The starting design is a nanobody modelled against ubiquitin-related modifier 1.

Target sequence: MSKPVTVTLEFSGGLETVFNNIKSRKVTIPAPEDGKTLDMGYVVKYLADNLLKGNRDMFVLADKIRPGILVLINDADWELEGEEEYEPKDGDSLLFVSTLHGG

Starting nanobody: EVQLVESGGGLVQPGRSLTLSCAASGFTVSDYFMTWYRQAPGKQRELVAFIYGDDIYYADSVKGRFTISRDNAKNSIYLQMNSLRPEDTALYYCAALDSDDGGPIGFTRYWGQGTQVTVSS

Co-folded model of the target and the binder:
Amino acid sequence: MSKPVTVTLEFSGGLETVFNNIKSRKVTIPAPEDGKTLDMGYVVKYLADNLLKGNRDMFVLADKIRPGILVLINDADWELEGEEEYEPKDGDSLLFVSTLHGG
Amino acid sequence: EVQLVESGGGLVQPGRSLTLSCAASGFTVSDYFMTWYRQAPGKQRELVAFIYGDDIYYADSVKGRFTISRDNAKNSIYLQMNSLRPEDTALYYCAALDSDDGGPIGFTRYWGQGTQVTVSS
């Protein structure tokens, strides 16, 4: 049974420009309505659907995190934590960094 | 051909300072996300800091104590570590992140061999 989770979202590498130029914010993410697991895959889609303003392609492609975005969970690369399947806990820090070259 | 060589690690007492260096060859540090990571025994590798252009990030555990910098003339980055604590004991890695919009994961990461920092009485 999923519950809402409160996390700190951090954005860098220019990604903050599609999140109201806010580099860091505390957010409570609601449980999925369909009863599915509140994991990072859901978080990424939630951010894209509800907090992102502007060019969606800066953050996701087909509702999945776009290639070139570094994702860290409590300063560990999310690949070490299970990527989309990691289930955030209250107080987690989620850092999203665009590593894409300008141009 | 890409190489990253860390130096400056050592054994120091708590409260002291160290400066780590990472000299790069085969690429220009200002063109890449340059990072410091660390891995303590029995722990996962964690991000310490990164620098790209004017964009600098520090992990909460080191904010106010550590400073990352870049010297383009020497093609190097540095990590100034002040007020060292025993929990800062770790193998410190320099890494460069080469992004590629067309790739499946969007970037390639190059690692140095690491330099050991031990903070102990």

Residues are numbered sequentially along each chain, not by an antibody scheme. All structures and effects described here are computed predictions, not measurements.

The binder covers a hydrophobic patch on the target's strands, with its F33 and F50 against target V97, its L47 against target L72 and its L97 against target L70. Around this patch, binder D55 and Y57 form hydrogen bonds from CDR2. In CDR3, I105 and F107 meet target G68, while R109 pairs with target D77. Each mutant is built on and compared with the reference, the best design so far.

Q: What happens with D to S at position 55?

A: Predicted affinity falls sharply. The aspartate hydrogen-bonds to target S12 and the backbone of target G13. Serine may be too short to do so, but the mutant cannot be placed reliably enough to tell.

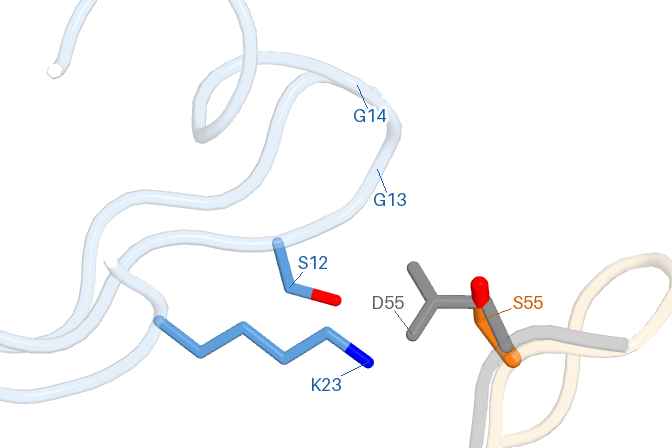
D to S at position 55, with the old side chain gray, the new one orange and target S12, G13, G14 and K23 blue. Dashes in these pictures mark polar contacts in a single prediction; the description keeps to bonds found in a majority of the models.

Q: How does Y to L at position 57 fare?

A: This is a large predicted loss, with no dependable binding geometry. Tyrosine rests on target L95 and hydrogen-bonds to target E10 and D75. Leucine has neither ring nor hydroxyl, so hydrophobicity alone seems insufficient here.

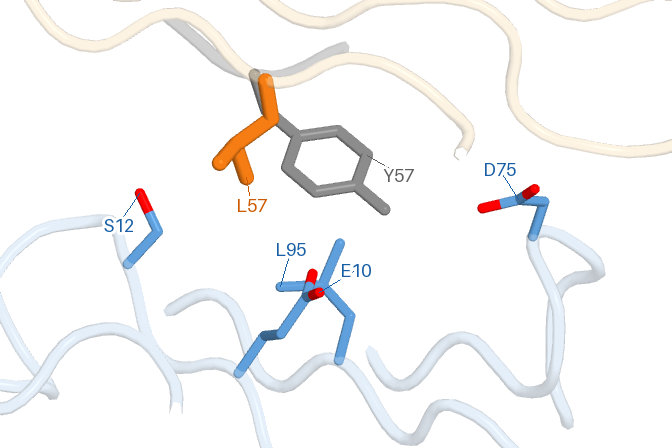
Y to L at position 57, beside target E10, S12, D75 and L95.

Q: What about F to L at position 33 with I to R at position 105?

A: The pair is predicted to boost binding and becomes the reference. Arginine keeps the backbone hydrogen bond to target G68 and adds salt bridges to target E83 and E84. The smaller leucine only grazes target V97 and T99, while binder Y52 gains hydrogen bonds to the backbone of target T99 and H101. Either change could be responsible.

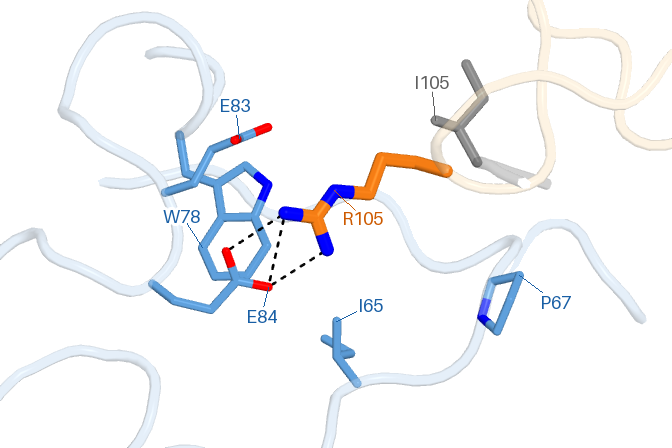
I to R at position 105, near target W78, E83 and E84.

Q: What follows from R to L at position 105 and R to N at position 109?

A: Predicted affinity is far lower, and the complex is uncertain. In the reference, binder R105 pairs with target E83 and E84, and binder R109 with target D77 and E79. Neutral replacements probably leave this acidic surface short of partners.

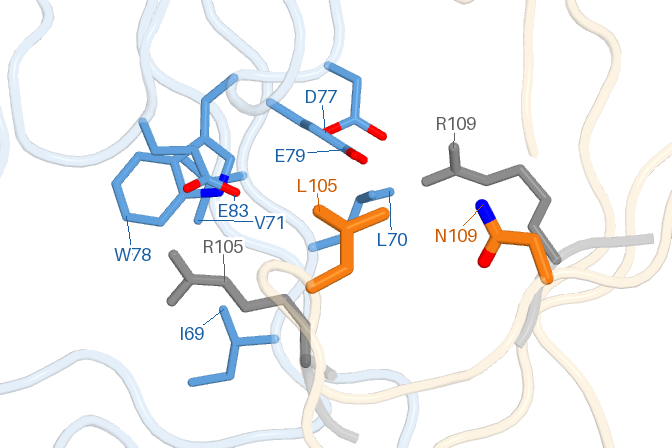
R to L at position 105 and R to N at position 109, with target D77, W78, E79 and E83.

Q: How do L to M at position 33 and R to Y at position 105 compare with the reference?

A: They are expected to hurt. Methionine settles against target L70 and V97, but tyrosine loses arginine's salt bridges and backbone hydrogen bond, and binder R109 parts from target E79. The added packing apparently cannot compensate.

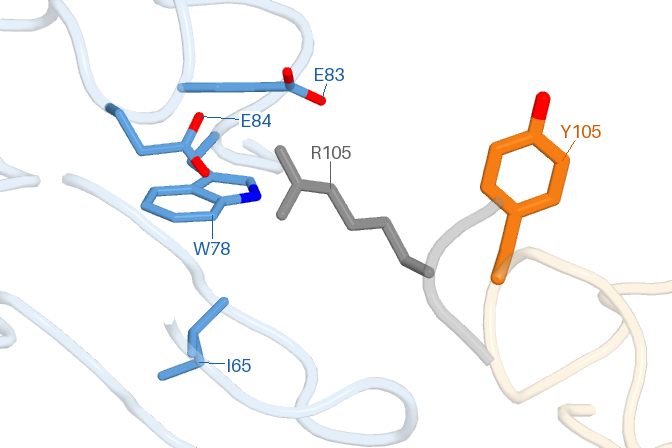
R to Y at position 105, with target I65, W78, E83 and E84.

Q: What does G to V at position 106 do?

A: It is predicted to diminish binding greatly. Glycine only brushes target P67 and G68, and valine makes no lasting contact, yet neighboring binder R105 loses its backbone bond to target G68. Glycine may permit a loop shape that branched valine resists.

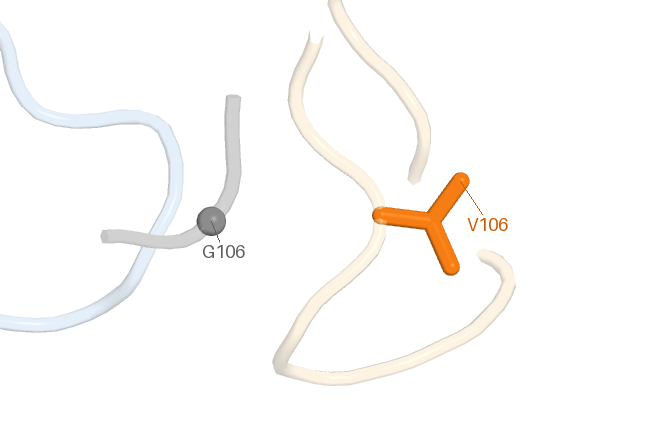
G to V at position 106, with the old binder laid onto the new pose.

Q: What results from Y to H at position 57 with F to N at position 107?

A: Predicted affinity falls steeply. Histidine retains contact with target D75 and L95 but loses the hydrogen bond to target E10. Polar asparagine gives up phenylalanine's packing against target G68 and L70, and the backbone bond of binder R105 disappears. The effects of the two changes cannot be separated.

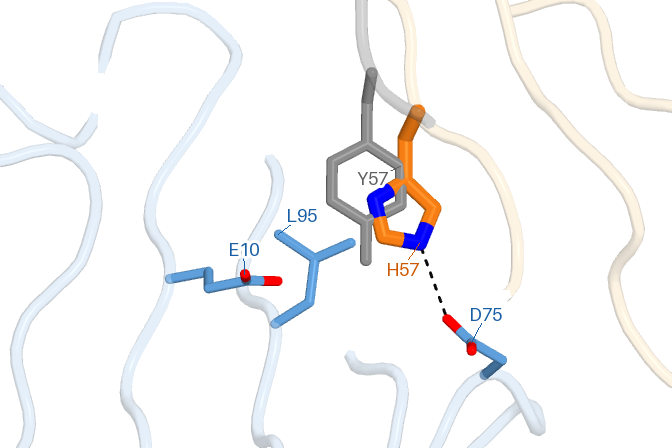
Y to H at position 57, beside target E10, D75 and L95.

Q: And Y to T at position 52 with R to N at position 105?

A: This mutant has lower predicted affinity. Threonine loses tyrosine's packing and hydrogen bonds at target T99 and H101. Asparagine preserves the backbone bond to target G68 but cannot form salt bridges, so lost reach and lost charge may both contribute.

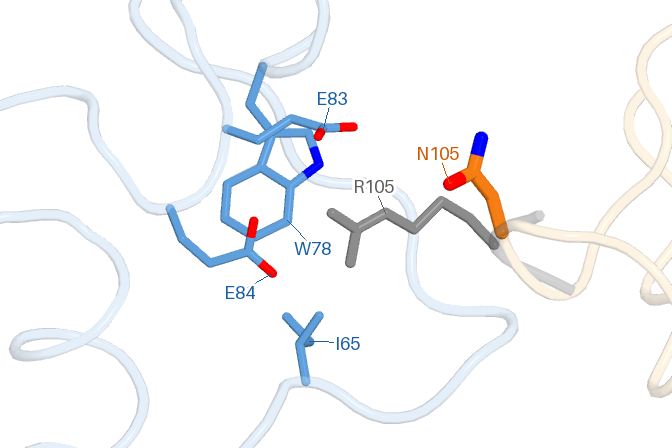
R to N at position 105, near target I65, W78, E83 and E84.

Q: What if a mutant combines G to D at position 53, D to T at position 55, S to P at position 99 and R to G at position 105?

A: The predicted loss is large, and no reliable placement emerges. Binder G53 has no steady contact to lose, but the changes remove the charges that pair with target K23, E83 and E84, along with the serine that hydrogen-bonds to target T99. Proline may also distort CDR3, though no single cause is isolated.

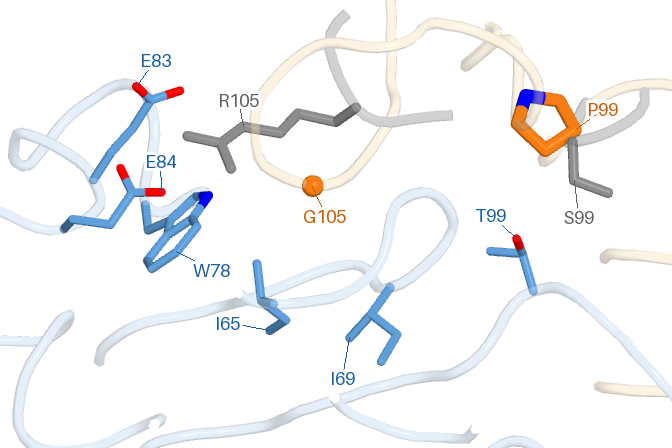
R to G at position 105 and S to P at position 99, with target W78, E83, E84 and T99.

Q: What is the effect of F to P at position 107?

A: It is expected to hurt badly. Proline still touches target G68 but misses target L70, and binder R105 loses its backbone bond and its bridge to target E83. The aromatic ring probably both covers hydrophobic surface and helps seat the loop.

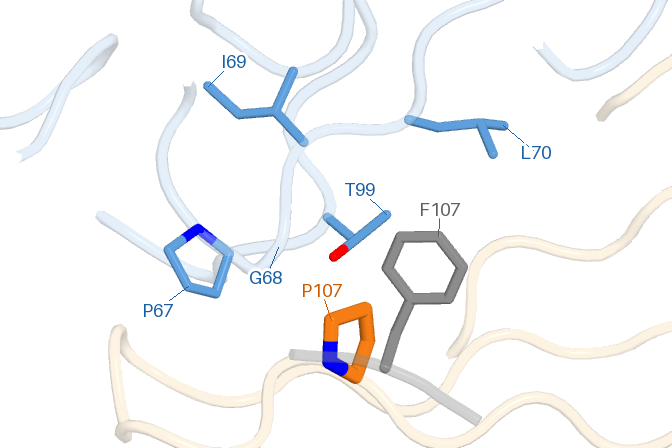
F to P at position 107, beside target P67, G68, I69, L70 and T99.

Q: How does a mutant fare with Y to R at position 52, D to T at position 55, R to G at position 105 and R to K at position 109?

A: Predicted affinity falls. Lysine preserves the salt bridges to target D77 and E79, and the new arginine holds target T99, though not target H101. Threonine and glycine keep only glancing contacts, so the loss plausibly reflects missing polar bonds at several sites.

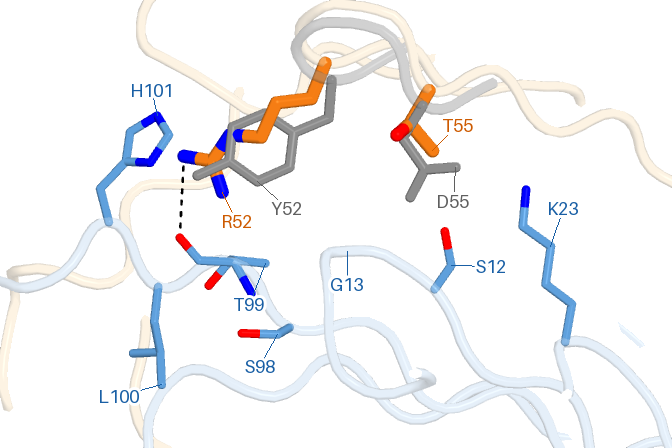
Y to R at position 52 and D to T at position 55, with target S12, K23, T99 and H101.

Q: What does R to L at position 105 do alone?

A: It is predicted to diminish binding. The backbone bond to target G68 survives, but the bridges to target E83 and E84 vanish, as does that between binder R109 and target E79. This single change suggests that arginine's charge matters in its own right.

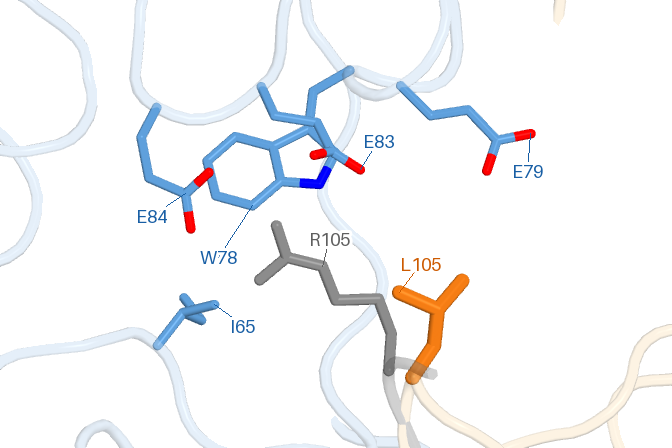
R to L at position 105, near target W78, E79, E83 and E84.

Q: What comes of L to Y at position 33 with S to A at position 99?

A: Predicted affinity is much lower. The new tyrosine lies against target V97 and T99 and hydrogen-bonds to target H101, but binder Y52 loses its hydrogen bonds to that loop, suggesting that the rings compete. Alanine also drops serine's hydrogen bond to target T99.

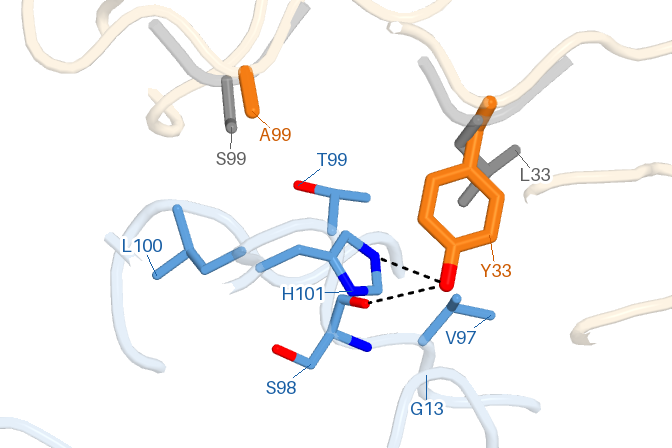
L to Y at position 33 and S to A at position 99, with target V97, T99 and H101.

Q: What about L to F at position 33, Y to N at position 52, R to W at position 105 and R to Y at position 109?

A: Together they give a predicted loss. Phenylalanine adds packing, and tryptophan spreads over target I65, W78, E83 and E84. However, asparagine lacks the old hydrogen bonds to the target backbone, and the arginines' salt bridges give way to hydrogen bonds with target E83 and D77. Broader contact does not seem to replace those interactions.

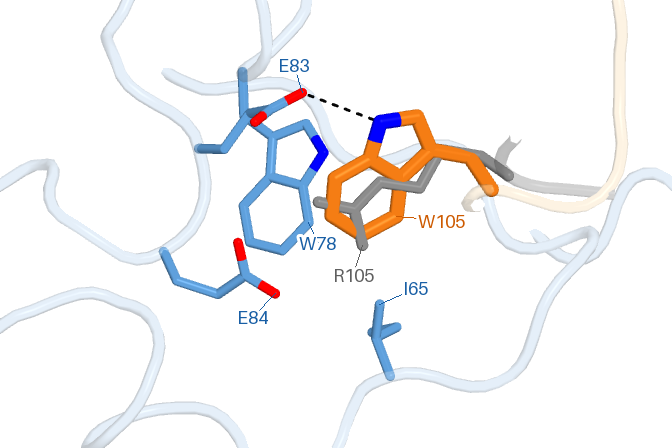
R to W at position 105, with target I65, W78, E83 and E84.

Q: What happens with L to T at position 97?

A: Predicted affinity rises, making this mutant the reference. Threonine gives up leucine's packing against target L70 and only skims target T99. Binder Y52, S99 and R109 also lose polar interactions, so the contacts do not explain the gain.

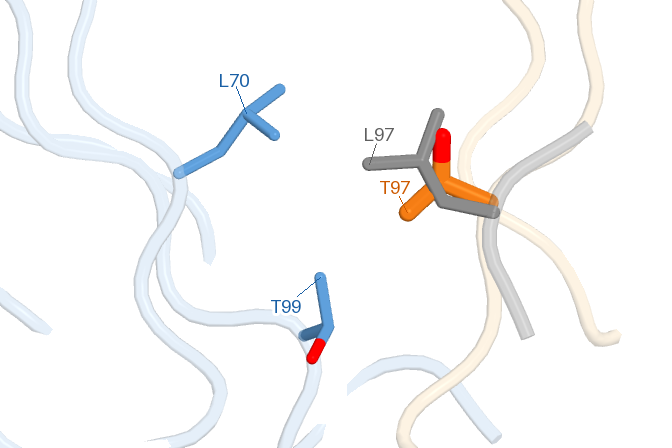
L to T at position 97, near target L70 and T99.

Q: How do T to L at position 97, D to I at position 98, S to T at position 99 and R to Y at position 109 fare together?

A: They bring a predicted gain and are carried forward as the reference. Restored leucine contacts target L70 and T99, while binder I98 and T99 make no lasting contact. Tyrosine lies against target D77 and hydrogen-bonds to it in place of the old salt bridge. Binder Y37 and R45 release that aspartate, and binder R105 now pairs with target D77 and E79. This rearrangement may help, but no single change can be credited.

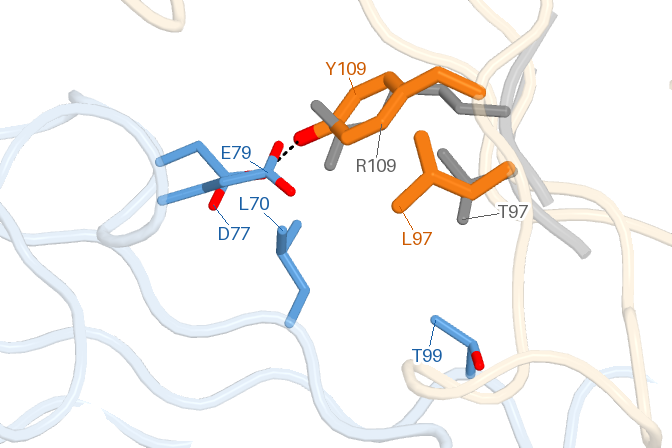
R to Y at position 109 and T to L at position 97, with target L70, D77, E79 and T99.

Q: What does F to I at position 107 do?

A: It is expected to hurt. Isoleucine touches target I69 and T99 as well as G68 and L70. Meanwhile, binder R105 shifts from target D77 and E79 back to E83 and E84, and binder Y52 loses its hydrogen bond to target H101. The flat ring may position the loop better than a branched side chain.

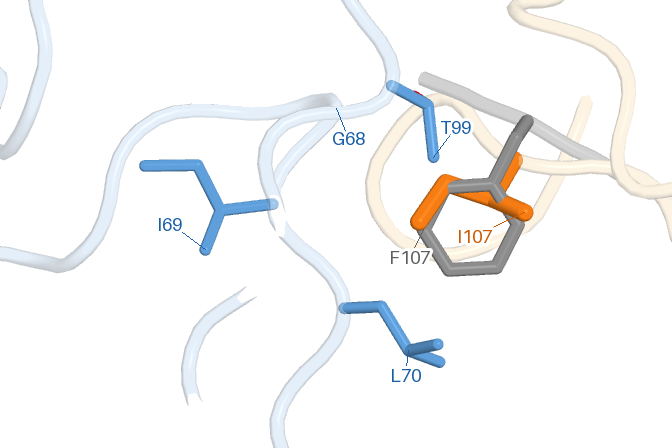
F to I at position 107, beside target G68, I69, L70 and T99.

Q: What follows from L to M at position 97 with F to T at position 107?

A: Predicted affinity drops sharply, leaving no trustworthy model of the complex. Both original side chains rest on target L70. Small, polar threonine probably covers it poorly, although methionine may share the blame.

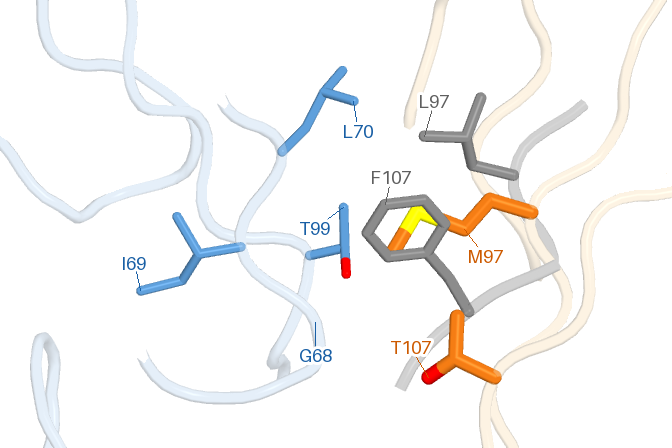
L to M at position 97 and F to T at position 107, with target G68, I69, L70 and T99.

The best design overall is: EVQLVESGGGLVQPGRSLTLSCAASGFTVSDYLMTWYRQAPGKQRELVAFIYGDDIYYADSVKGRFTISRDNAKNSIYLQMNSLRPEDTALYYCAALITDDGGPRGFTYYWGQGTQVTVSS

It carries F to L at position 33, D to I at position 98, S to T at position 99, I to R at position 105 and R to Y at position 109. Its predicted affinity is far higher than the starting design's, and its interface is modelled with confidence.

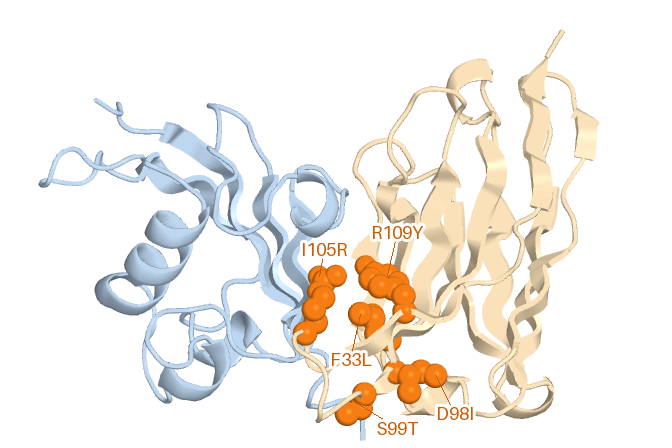
The final complex, with the target pale blue, the binder pale orange and side chains that differ from the start as orange spheres.

Against this target, the predictions favor a hydrophobic center with well-placed polar partners around it. Binder L47, F50 and F107 cover target L72, V97 and L70, respectively. CDR2 does best with Y52 bonding to the backbone of target T99 and H101, D55 meeting target S12, G13 and K23, and Y57 spanning target D75 and L95. CDR3 does best with positive R105 facing the target's acidic surface, followed by flexible G106 and aromatic F107. Binder position 109 can engage target D77 through arginine or, in the final setting, tyrosine, and position 97 accepts leucine or threonine.

The predictions argue against neutralizing binder R105, restricting the loop at G106, replacing the F107 ring or trimming the polar side chains of CDR2. Extra packing, as at binder position 33, appears to be a poor trade when hydrogen bonds or salt bridges are lost alongside it.